Substitutions in a minibinder against an actinomycete peptidase domain

The starting design was an 87-residue minibinder that rested its first two helices against a Peptidase S24/S26A/S26B/S26C domain-containing protein from Actinomycetes. The target sequence used here may be only one domain of that protein.

Target sequence: MGKMEMIAARVAEGATVDFRPSGSSMVPLIRSGDLVTVAPVDPARLEVGDIVLARVAGTVYLHLVSALDPARGRVQISNNRGRVNGWTGRERVFGICVAVKGDHRPGAMAKSVAHEPNPQASDRAPSNDQ

Starting design: DYYELYQYYRSMLRLARRGLRQTRRMLRQARGSSREDQETYRRSARRLRRLIRFYRREVRRYARLARRSPRFRRNGLRGAGRRRRRQ

Co-folded model of the target and the binder:
């Protein structure tokens, strides 16, 4: 499982994750090595301009919502270089970027879903999960 | 930084304009769909028009600020009264 898929799995389970993506496809919104914070998202609140962690055709991206089709429950994902990655279902949008380099993105936190992730204090001990 | 905010809102404006064109296309393609589906696309288009108005306003605002005061931005003395402004 690749690094982006592991991050997506953690966010899908309710974790807020900090990580540093590489590449230039989101410049100048995110530059390679910038620290980003991605939180679980309420997909019904997504808007054009949100940066989301989503799977499109088997690949996980941290890219832009460029269009919405609410009647079909679909979201179009694009990079910031004009390339459309494709349409994907709401269930394949795992999280929303709420901060880049510690600066909060306007309005993004309001779209996140509150969750109390189980701490990683107890390795292989799932009894803390209730 | 005013120039970074200007670039940010320009990017968002471009994206919102593209989203509105796509939403209008979907509405045209939905003319045989239920009234509920058509209204959903109309609501989306209205939201995008409001976002475009907001982003255009912010682009103009930060374009002006970035041009007027690059030297005052580097000096960083916001509480120094009139010395922060070039007039």
């Amino acid at each position: 499982m690749g690094k982006m898929e592991m991050i997506a799995a953690r966010v899908a389970e309710g974790a807020t994750v900090d990580f540093r993506p590489s590449g230039s496809s989101m410049v100048p919104l995110i530059r390679s090595g910038d620290l980003v914070t991605v939180a679980p998202v309420d997909p019904a609140r997504l808007e054009v301009g949100d940066i989301v962690l989503a799977r499109v055709a088997g690949t996980v991206y941290l890219h832009l919502v460029s269009a919405l089709d609410p009647a079909r429950g679909r979201v179009q994902i694009s990079n910031n270089r004009g390339r459309v990655n494709g349409w994907t279902g709401r269930e394949r949008v795992f999280g929303i970027c709420v901060a880049v380099k510690g600066d909060h993105r306007p309005g993004a936190m309001a779209k996140s879903v509150a969750h109390e992730p189980n701490p990683q204090a107890s390795d292989r001990a799932p009894s803390n999960d209730q | 930084d005013y120039y970074e905010l200007y670039q940010y809102y320009r990017s968002m404006l471009r994206l919102a304009r593209r989203g509105l064109r796509q939403t209008r296309r979907m509405l045209r393609q939905a003319r045989g769909s239920s009234r509920e589906d058509q209204e959903t696309y109309r609501r989306s288009a209205r939201r995008l028009r409001r976002l475009i108005r907001f982003y255009r306003r912010e682009v103009r605002r930060y374009a002006r600020l970035a041009r007027r005061s690059p030297r005052f931005r580097r000096n960083g003395l916001r509480g120094a009264g009139r010395r922060r402004r070039r007039q």

Along helix 1 of the binder, Y8 and M12 lay against target L29, and M12 also reached G49. Binder L15 sat among target V48, G49, L64 and S66, while binder Q22 and M26 extended the interface to target A67, D69, Q76 and W87. Helix 2 spanned two target loops, with binder D37, T40 and Y41 facing the stretch from D69 to A71, and binder R47 and L48 facing E47 and V48. All structures and effects described here were computed, and none was confirmed by experiment. Each round altered the best design so far, called the reference, and was judged against it.

Round 1 made L51→K in binder helix 2, where the leucine only grazed target V48. The result was a large predicted gain, and this design became the reference. The lysine lay against target E47 and formed a salt bridge with it. A long, positively charged side chain probably made use of an acidic neighbour to which leucine had little to offer.

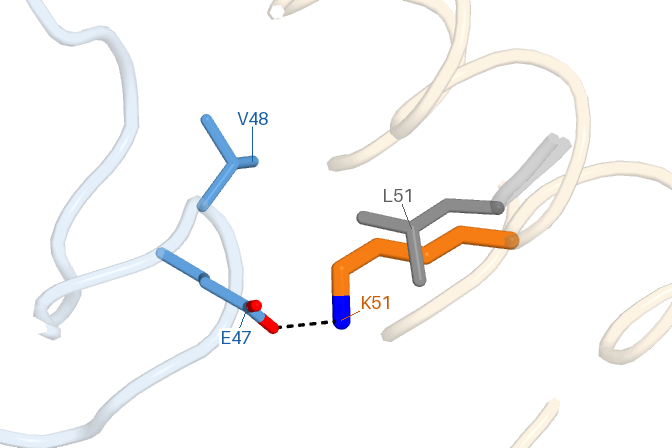
Binder L51→K beside target E47 and V48, with the old side chain in gray, the new one in orange and the target residues in blue. Dashes in these pictures mark polar contacts in a single prediction; the text follows the consensus of the predictions, so the two can differ.

Round 2 tried Y41→V. The binder's tyrosine had hydrogen-bonded to target D69 and rested against both D69 and A71. The substitution was predicted to be strongly deleterious, and Y41 stayed. The variant could not be placed on the target with confidence, so its contacts were unknown. Valine lacks both the reach of the ring and the hydroxyl that can donate a hydrogen bond to a carboxylate, and losing them plausibly removed an anchor.

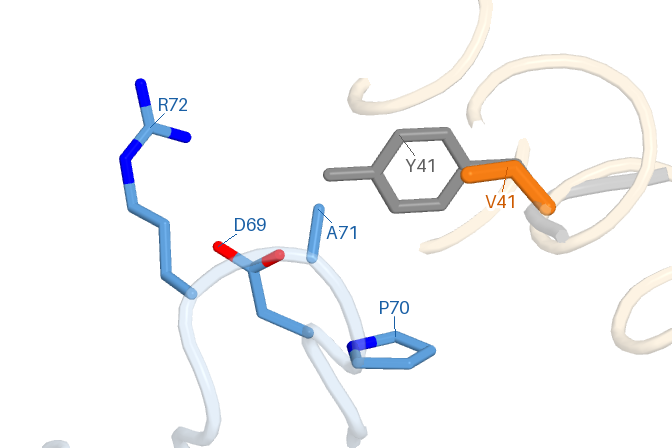
Binder Y41→V with target D69, P70, A71 and R72.

In round 3, T40→S changed a binder threonine that sat against target P70. This was predicted to be beneficial and was carried forward alongside K51. Serine kept the contact with P70, while binder L15 lost its contact with target G49. The contacts did not explain the gain, although removing a β-branched side chain may have suited the helix.

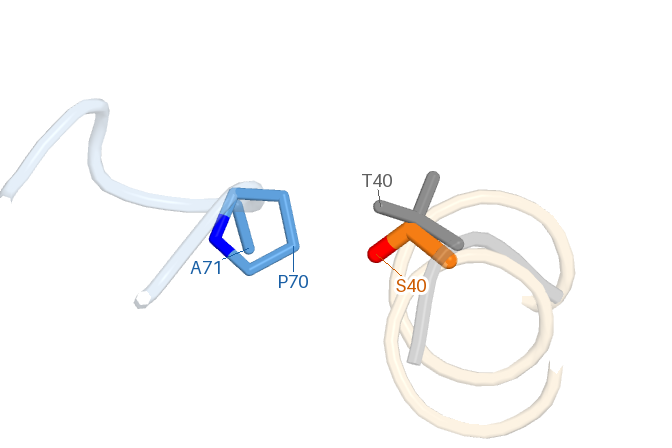
Binder T40→S next to target P70 and A71.

Round 4 returned to that position with S40→D, replacing the serine that touched target P70. The variant was expected to be a weaker binder and was set aside. Aspartate still touched P70, so the cause may have been its charge: a carboxylate is costly to shield from water against a proline ring, and the acidic target D69 was next along the chain.

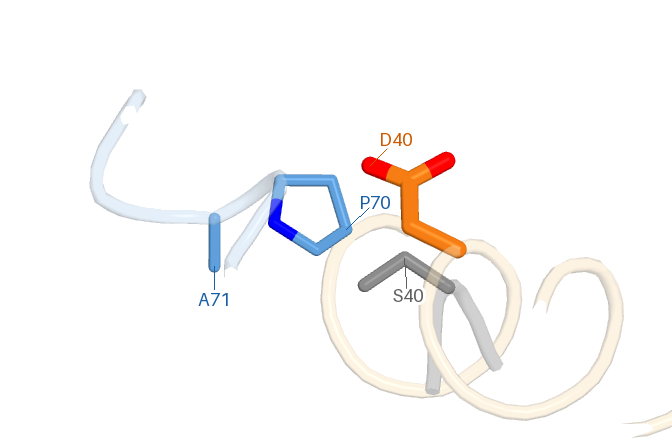
Binder S40→D next to target P70 and A71.

Round 5 introduced K51→W in place of the binder lysine that lay along target E47 and formed a salt bridge with it. A large predicted loss followed, and the reference kept its lysine. Tryptophan still contacted E47 and even hydrogen-bonded to it, but the charge pair was gone. Together with the original leucine, this suggested that positive charge mattered more here than bulk or a neutral hydrogen bond.

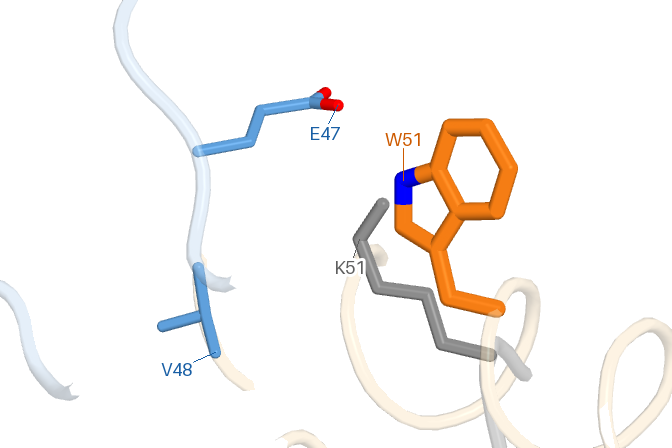
Binder K51→W with target E47 and V48.

Round 6 combined L15→V and S40→L. Binder L15 had been in contact with target V48, L64 and S66, and binder S40 with target P70. Together they gave a predicted gain, so the reference now carried V15, L40 and K51. The smaller valine only brushed target V48, G49, L64, V65 and N80, the new leucine rested on P70, and binder S11 gained a contact with target P28. Leucine may have offered the proline a better nonpolar partner, or valine may have let helix 1 settle differently. Neither substitution was tested alone, so the credit could not be assigned.

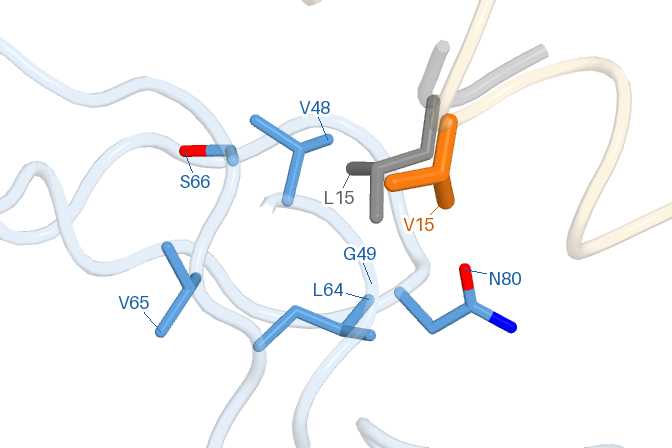
Binder L15→V among target V48, G49, L64, V65, S66 and N80.

Round 7 made Q7→E early in binder helix 1, where the glutamine leaned on target P28. It was predicted to be neutral and was not kept. Glutamate preserved that contact and added a salt bridge to target R31. Unlike the pairing at binder position 51, this one brought no evident benefit, perhaps because the attraction only repaid the cost of drawing the charges away from water.

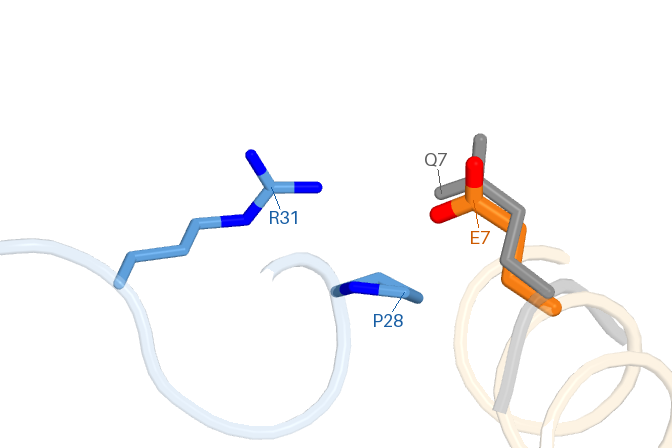
Binder Q7→E near target P28 and R31.

In round 8, R14→M replaced a binder arginine that had only a glancing contact with target N80. Predicted binding was essentially unchanged, and the reference stood. Methionine found no consistent partner on the target, and binder S11 came away from target P28. Neither that contact nor the arginine's charge seemed to contribute much.

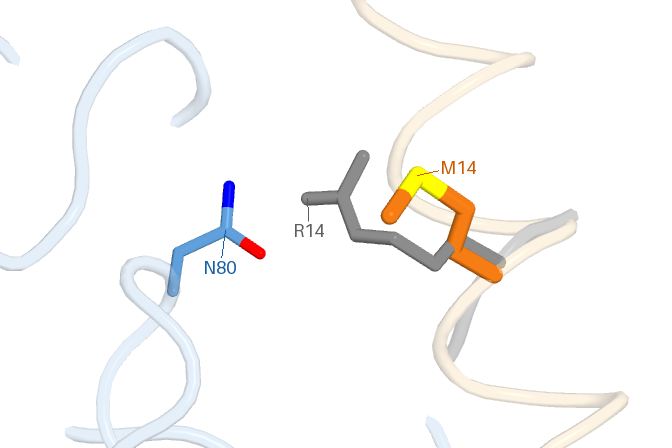
Binder R14→M near target N80.

Round 9 tested S11→T at a binder serine that touched target P28 and hydrogen-bonded to N80. The prediction showed neither gain nor loss, so serine was retained. Threonine lay against target L29 instead, while binder Q7 lost its contact with P28 and binder M12 its contact with L29. This part of the interface apparently could trade one set of light contacts for another at little cost.

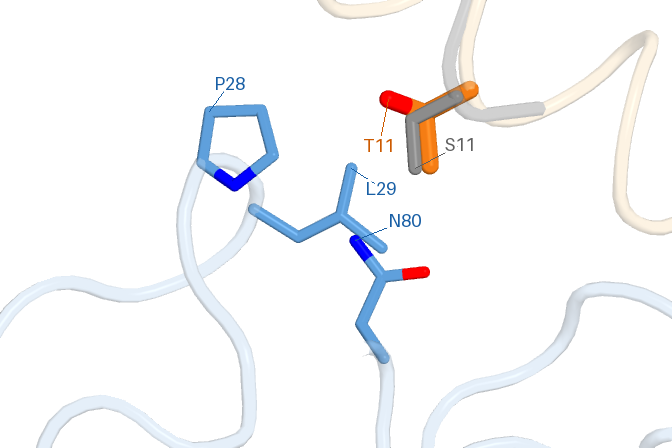
Binder S11→T with target P28, L29 and N80.

Round 10 paired R18→P with L40→M. Binder R18 had just reached target G82, and binder L40 had rested on P70. The pair was predicted to be neutral, and neither was adopted. Proline made no lasting target contact, whereas methionine covered both P70 and A71. Elsewhere, binder Y8 reached target P106, binder V15 met target S66, and binder K51 hydrogen-bonded to the backbone of target V48, while binder S11 left target P28. Proline usually strains a helix, so a cost there could have offset the added contacts, but both substitutions might equally have mattered little.

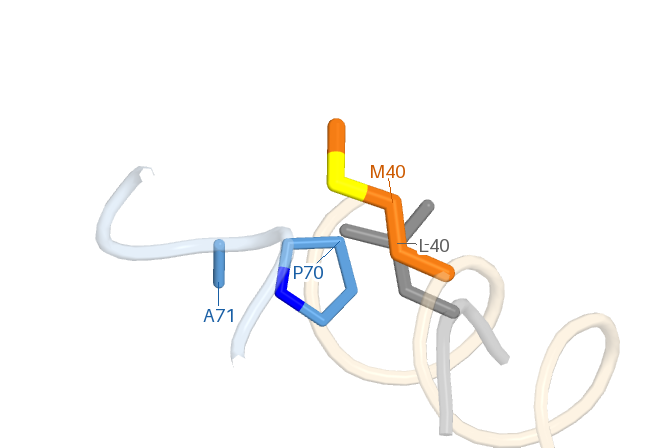
Binder L40→M beside target P70 and A71.

Round 11 made L48→I, where the binder's leucine sat against target V48. The variant was expected to bind about as well as the reference, which stayed in place. Isoleucine held the same contact, though binder Q7 slipped off target P28. Either isomer seemed able to supply the nonpolar surface that suits a valine.

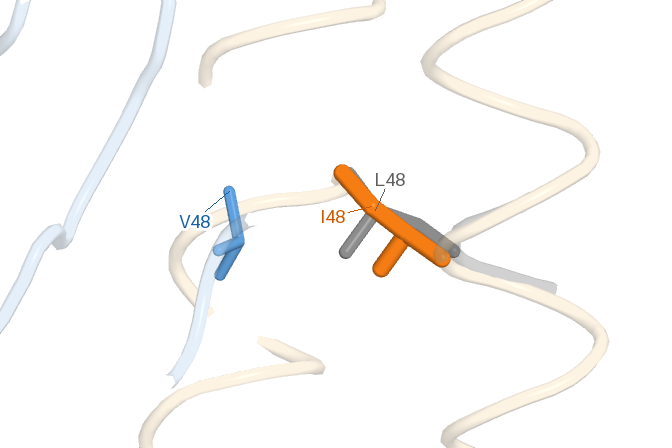
Binder L48→I beside target V48.

In round 12, M26→L replaced a binder methionine lying against target D69 and W87. This had no appreciable effect on predicted binding and was not carried forward. Leucine kept the contact with D69 but no longer reached W87. Methionine often sits favorably against aromatic rings, yet that contact appeared dispensable here.

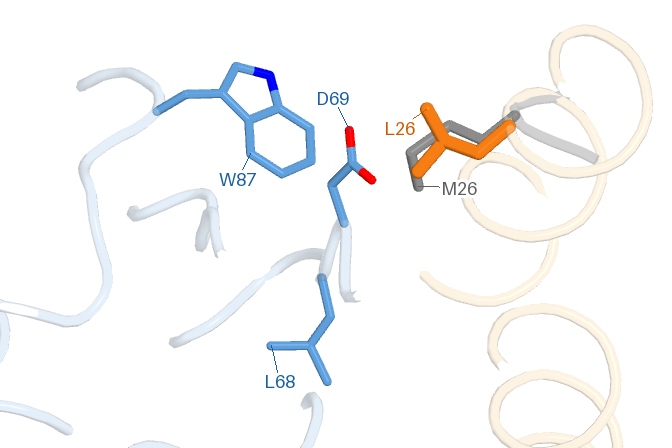
Binder M26→L with target L68, D69 and W87.

Round 13 tried Q22→A, shortening a binder glutamine that touched target A67 and hydrogen-bonded to Q76. The predicted effect was neutral, and Q22 remained. Alanine lost the hydrogen bond and only skimmed A67. Binder V15 gained a contact with target L64, while binder S11 and M12 lost theirs with target P28 and G49, respectively. The bond between the glutamines was possibly worth little more than the bonds each could make with water.

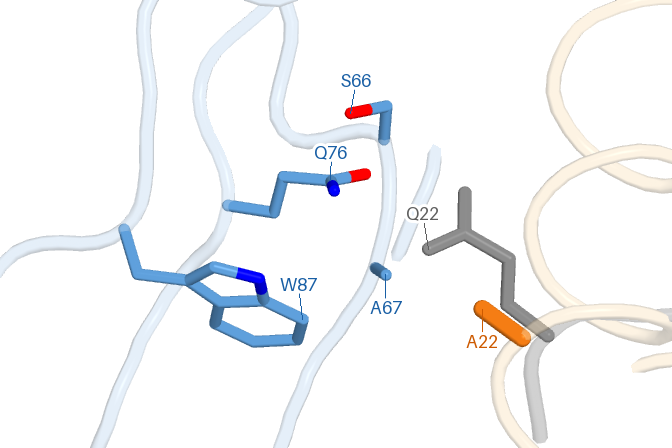
Binder Q22→A among target S66, A67, Q76 and W87.

Round 14 brought together E4→D and L48→P. Binder E4 had been in marginal contact with target K101, and binder L48 had lain against V48. The combination was predicted to be deleterious and was dropped. Neither new residue held a stable contact with the target, and binder K51 came close to the like charge of target K111. Proline was the likelier cause, since it gave up a nonpolar contact and could have distorted helix 2 a turn before K51, but its effect was not isolated.

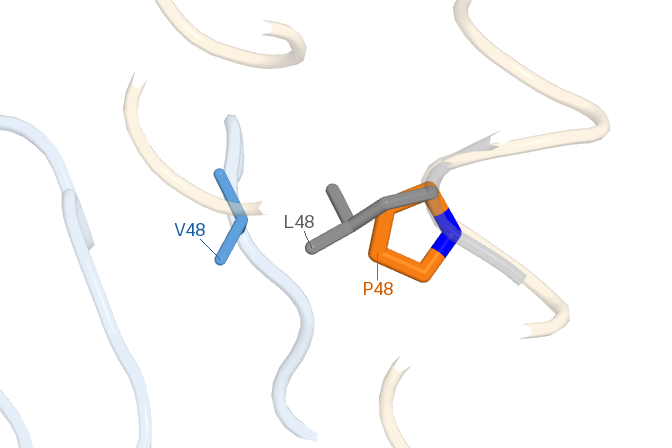
Binder L48→P beside target V48.

Round 15 made D37→I at a binder aspartate resting against target A71. Predicted binding stayed level, leaving the reference as it was. Isoleucine made only faint contact with A71, which suggested that its extra nonpolar surface found little to cover at this edge of the site.

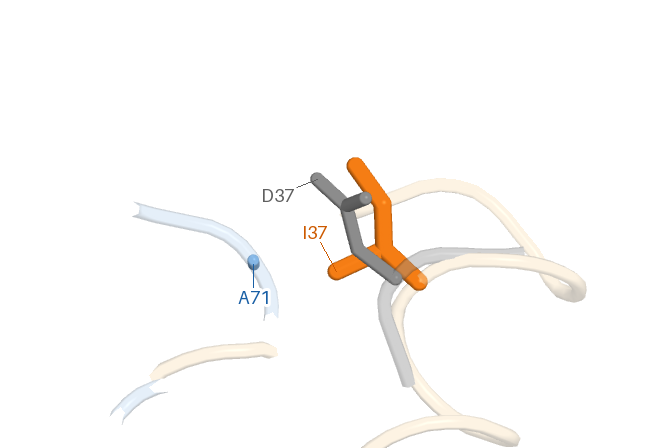
Binder D37→I near target A71.

Round 16 combined G19→Q and Y41→L. Binder G19 had scarcely reached target V48 and S66, while binder Y41 hydrogen-bonded to D69 and lay across D69, P70 and A71. The variant was expected to be a much weaker binder, and both substitutions were discarded. The binder shifted on the target, with the glutamine against V48 and S66 and the leucine against L68 and P70, without the bond to D69. Binder Y8 and D37 picked up target P28 and P70, respectively, but binder Q7 left P28, M12 left target G49, and Q22 lost its hydrogen bond to target Q76. Removal of the tyrosine was a plausible cause given round 2, although a side chain added at the glycine could also have pushed the binder out of position.

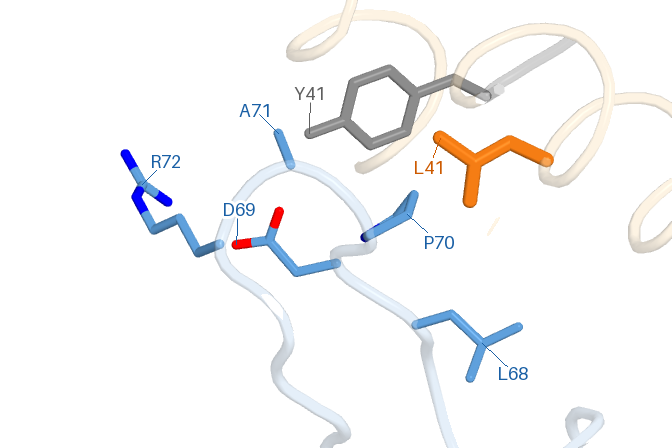
Binder Y41→L with target L68, D69, P70, A71 and R72.

In round 17, D37→A trimmed the binder aspartate that touched target A71. It was predicted to be neutral, and the aspartate was kept. Alanine only grazed A71. With acidic, bulky nonpolar and small residues all faring alike, this position seemed to add little to the interface.

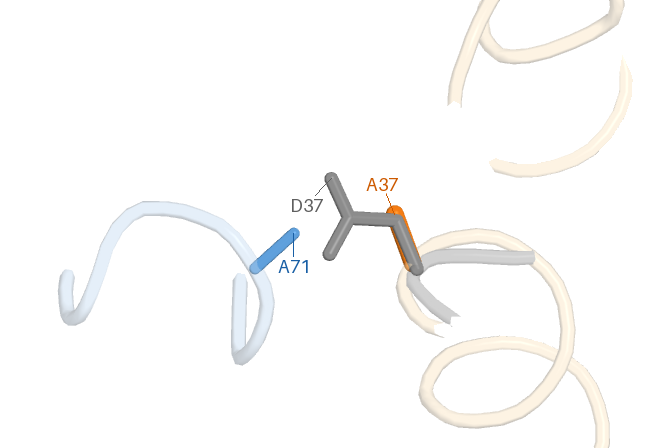
Binder D37→A near target A71.

Round 18 tested Q7→L at the binder glutamine lying against target P28. No predicted gain or loss emerged, and the reference was unchanged. Leucine touched P28 just as glutamine and glutamate had, so this contact appeared indifferent to the polarity of the side chain.

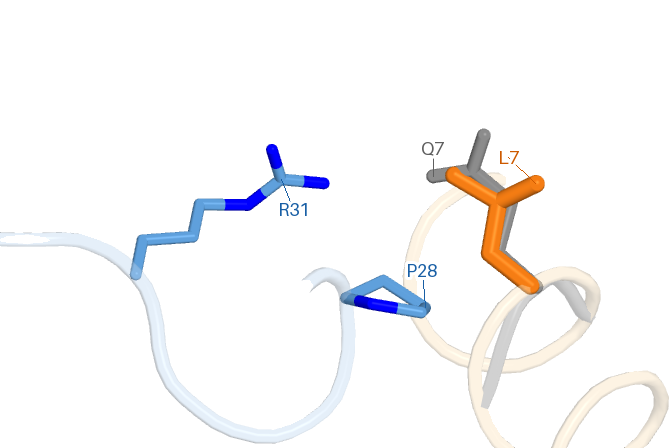
Binder Q7→L near target P28 and R31.

The best design overall was the reference established in round 6. It differed from the start by L15→V, T40→L (by way of serine) and L51→K. It was expected to be a much stronger binder than the starting design, and its interface was modelled with confidence.

Final design: DYYELYQYYRSMLRVARRGLRQTRRMLRQARGSSREDQELYRRSARRLRRKIRFYRREVRRYARLARRSPRFRRNGLRGAGRRRRRQ

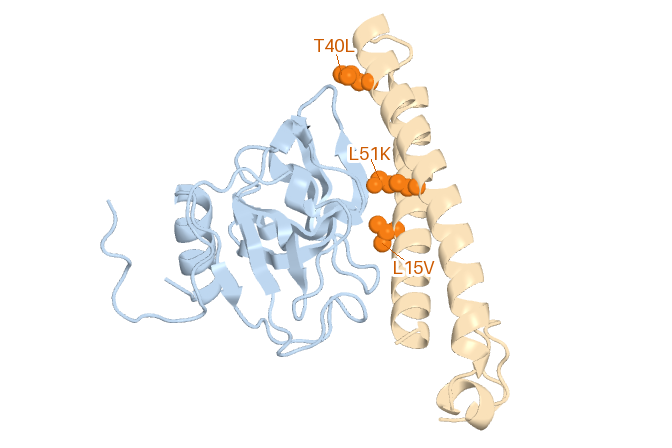
The whole final complex, with the target in pale blue, the binder in pale orange and the side chains that differ from the start as orange spheres.

For this target, the predictions favored a binder anchored through helix 2 at positions 41 and 51. At binder position 41 they favored tyrosine, hydrogen-bonded to target D69 and spread over P70 and A71. At position 51 they favored lysine paired with target E47, which also formed a salt bridge with binder R47 in the final design. Between these anchors, leucine or isoleucine at binder position 48 suited target V48. Binder position 40, facing target P70, did best with uncharged side chains lacking a β-branch: serine improved on threonine, leucine was favored jointly with valine at position 15, and methionine was tolerated in another pair.

Binder positions 7, 11, 14, 22, 26 and 37 each accepted the substitutions tried with little predicted effect, even when a salt bridge was added or a hydrogen bond lost. The predictions argued against a smaller aliphatic residue in place of binder Y41, leucine or tryptophan at position 51, and aspartate at position 40. Proline at 48 and glutamine at 19 also looked worth avoiding, though each was seen only alongside another substitution.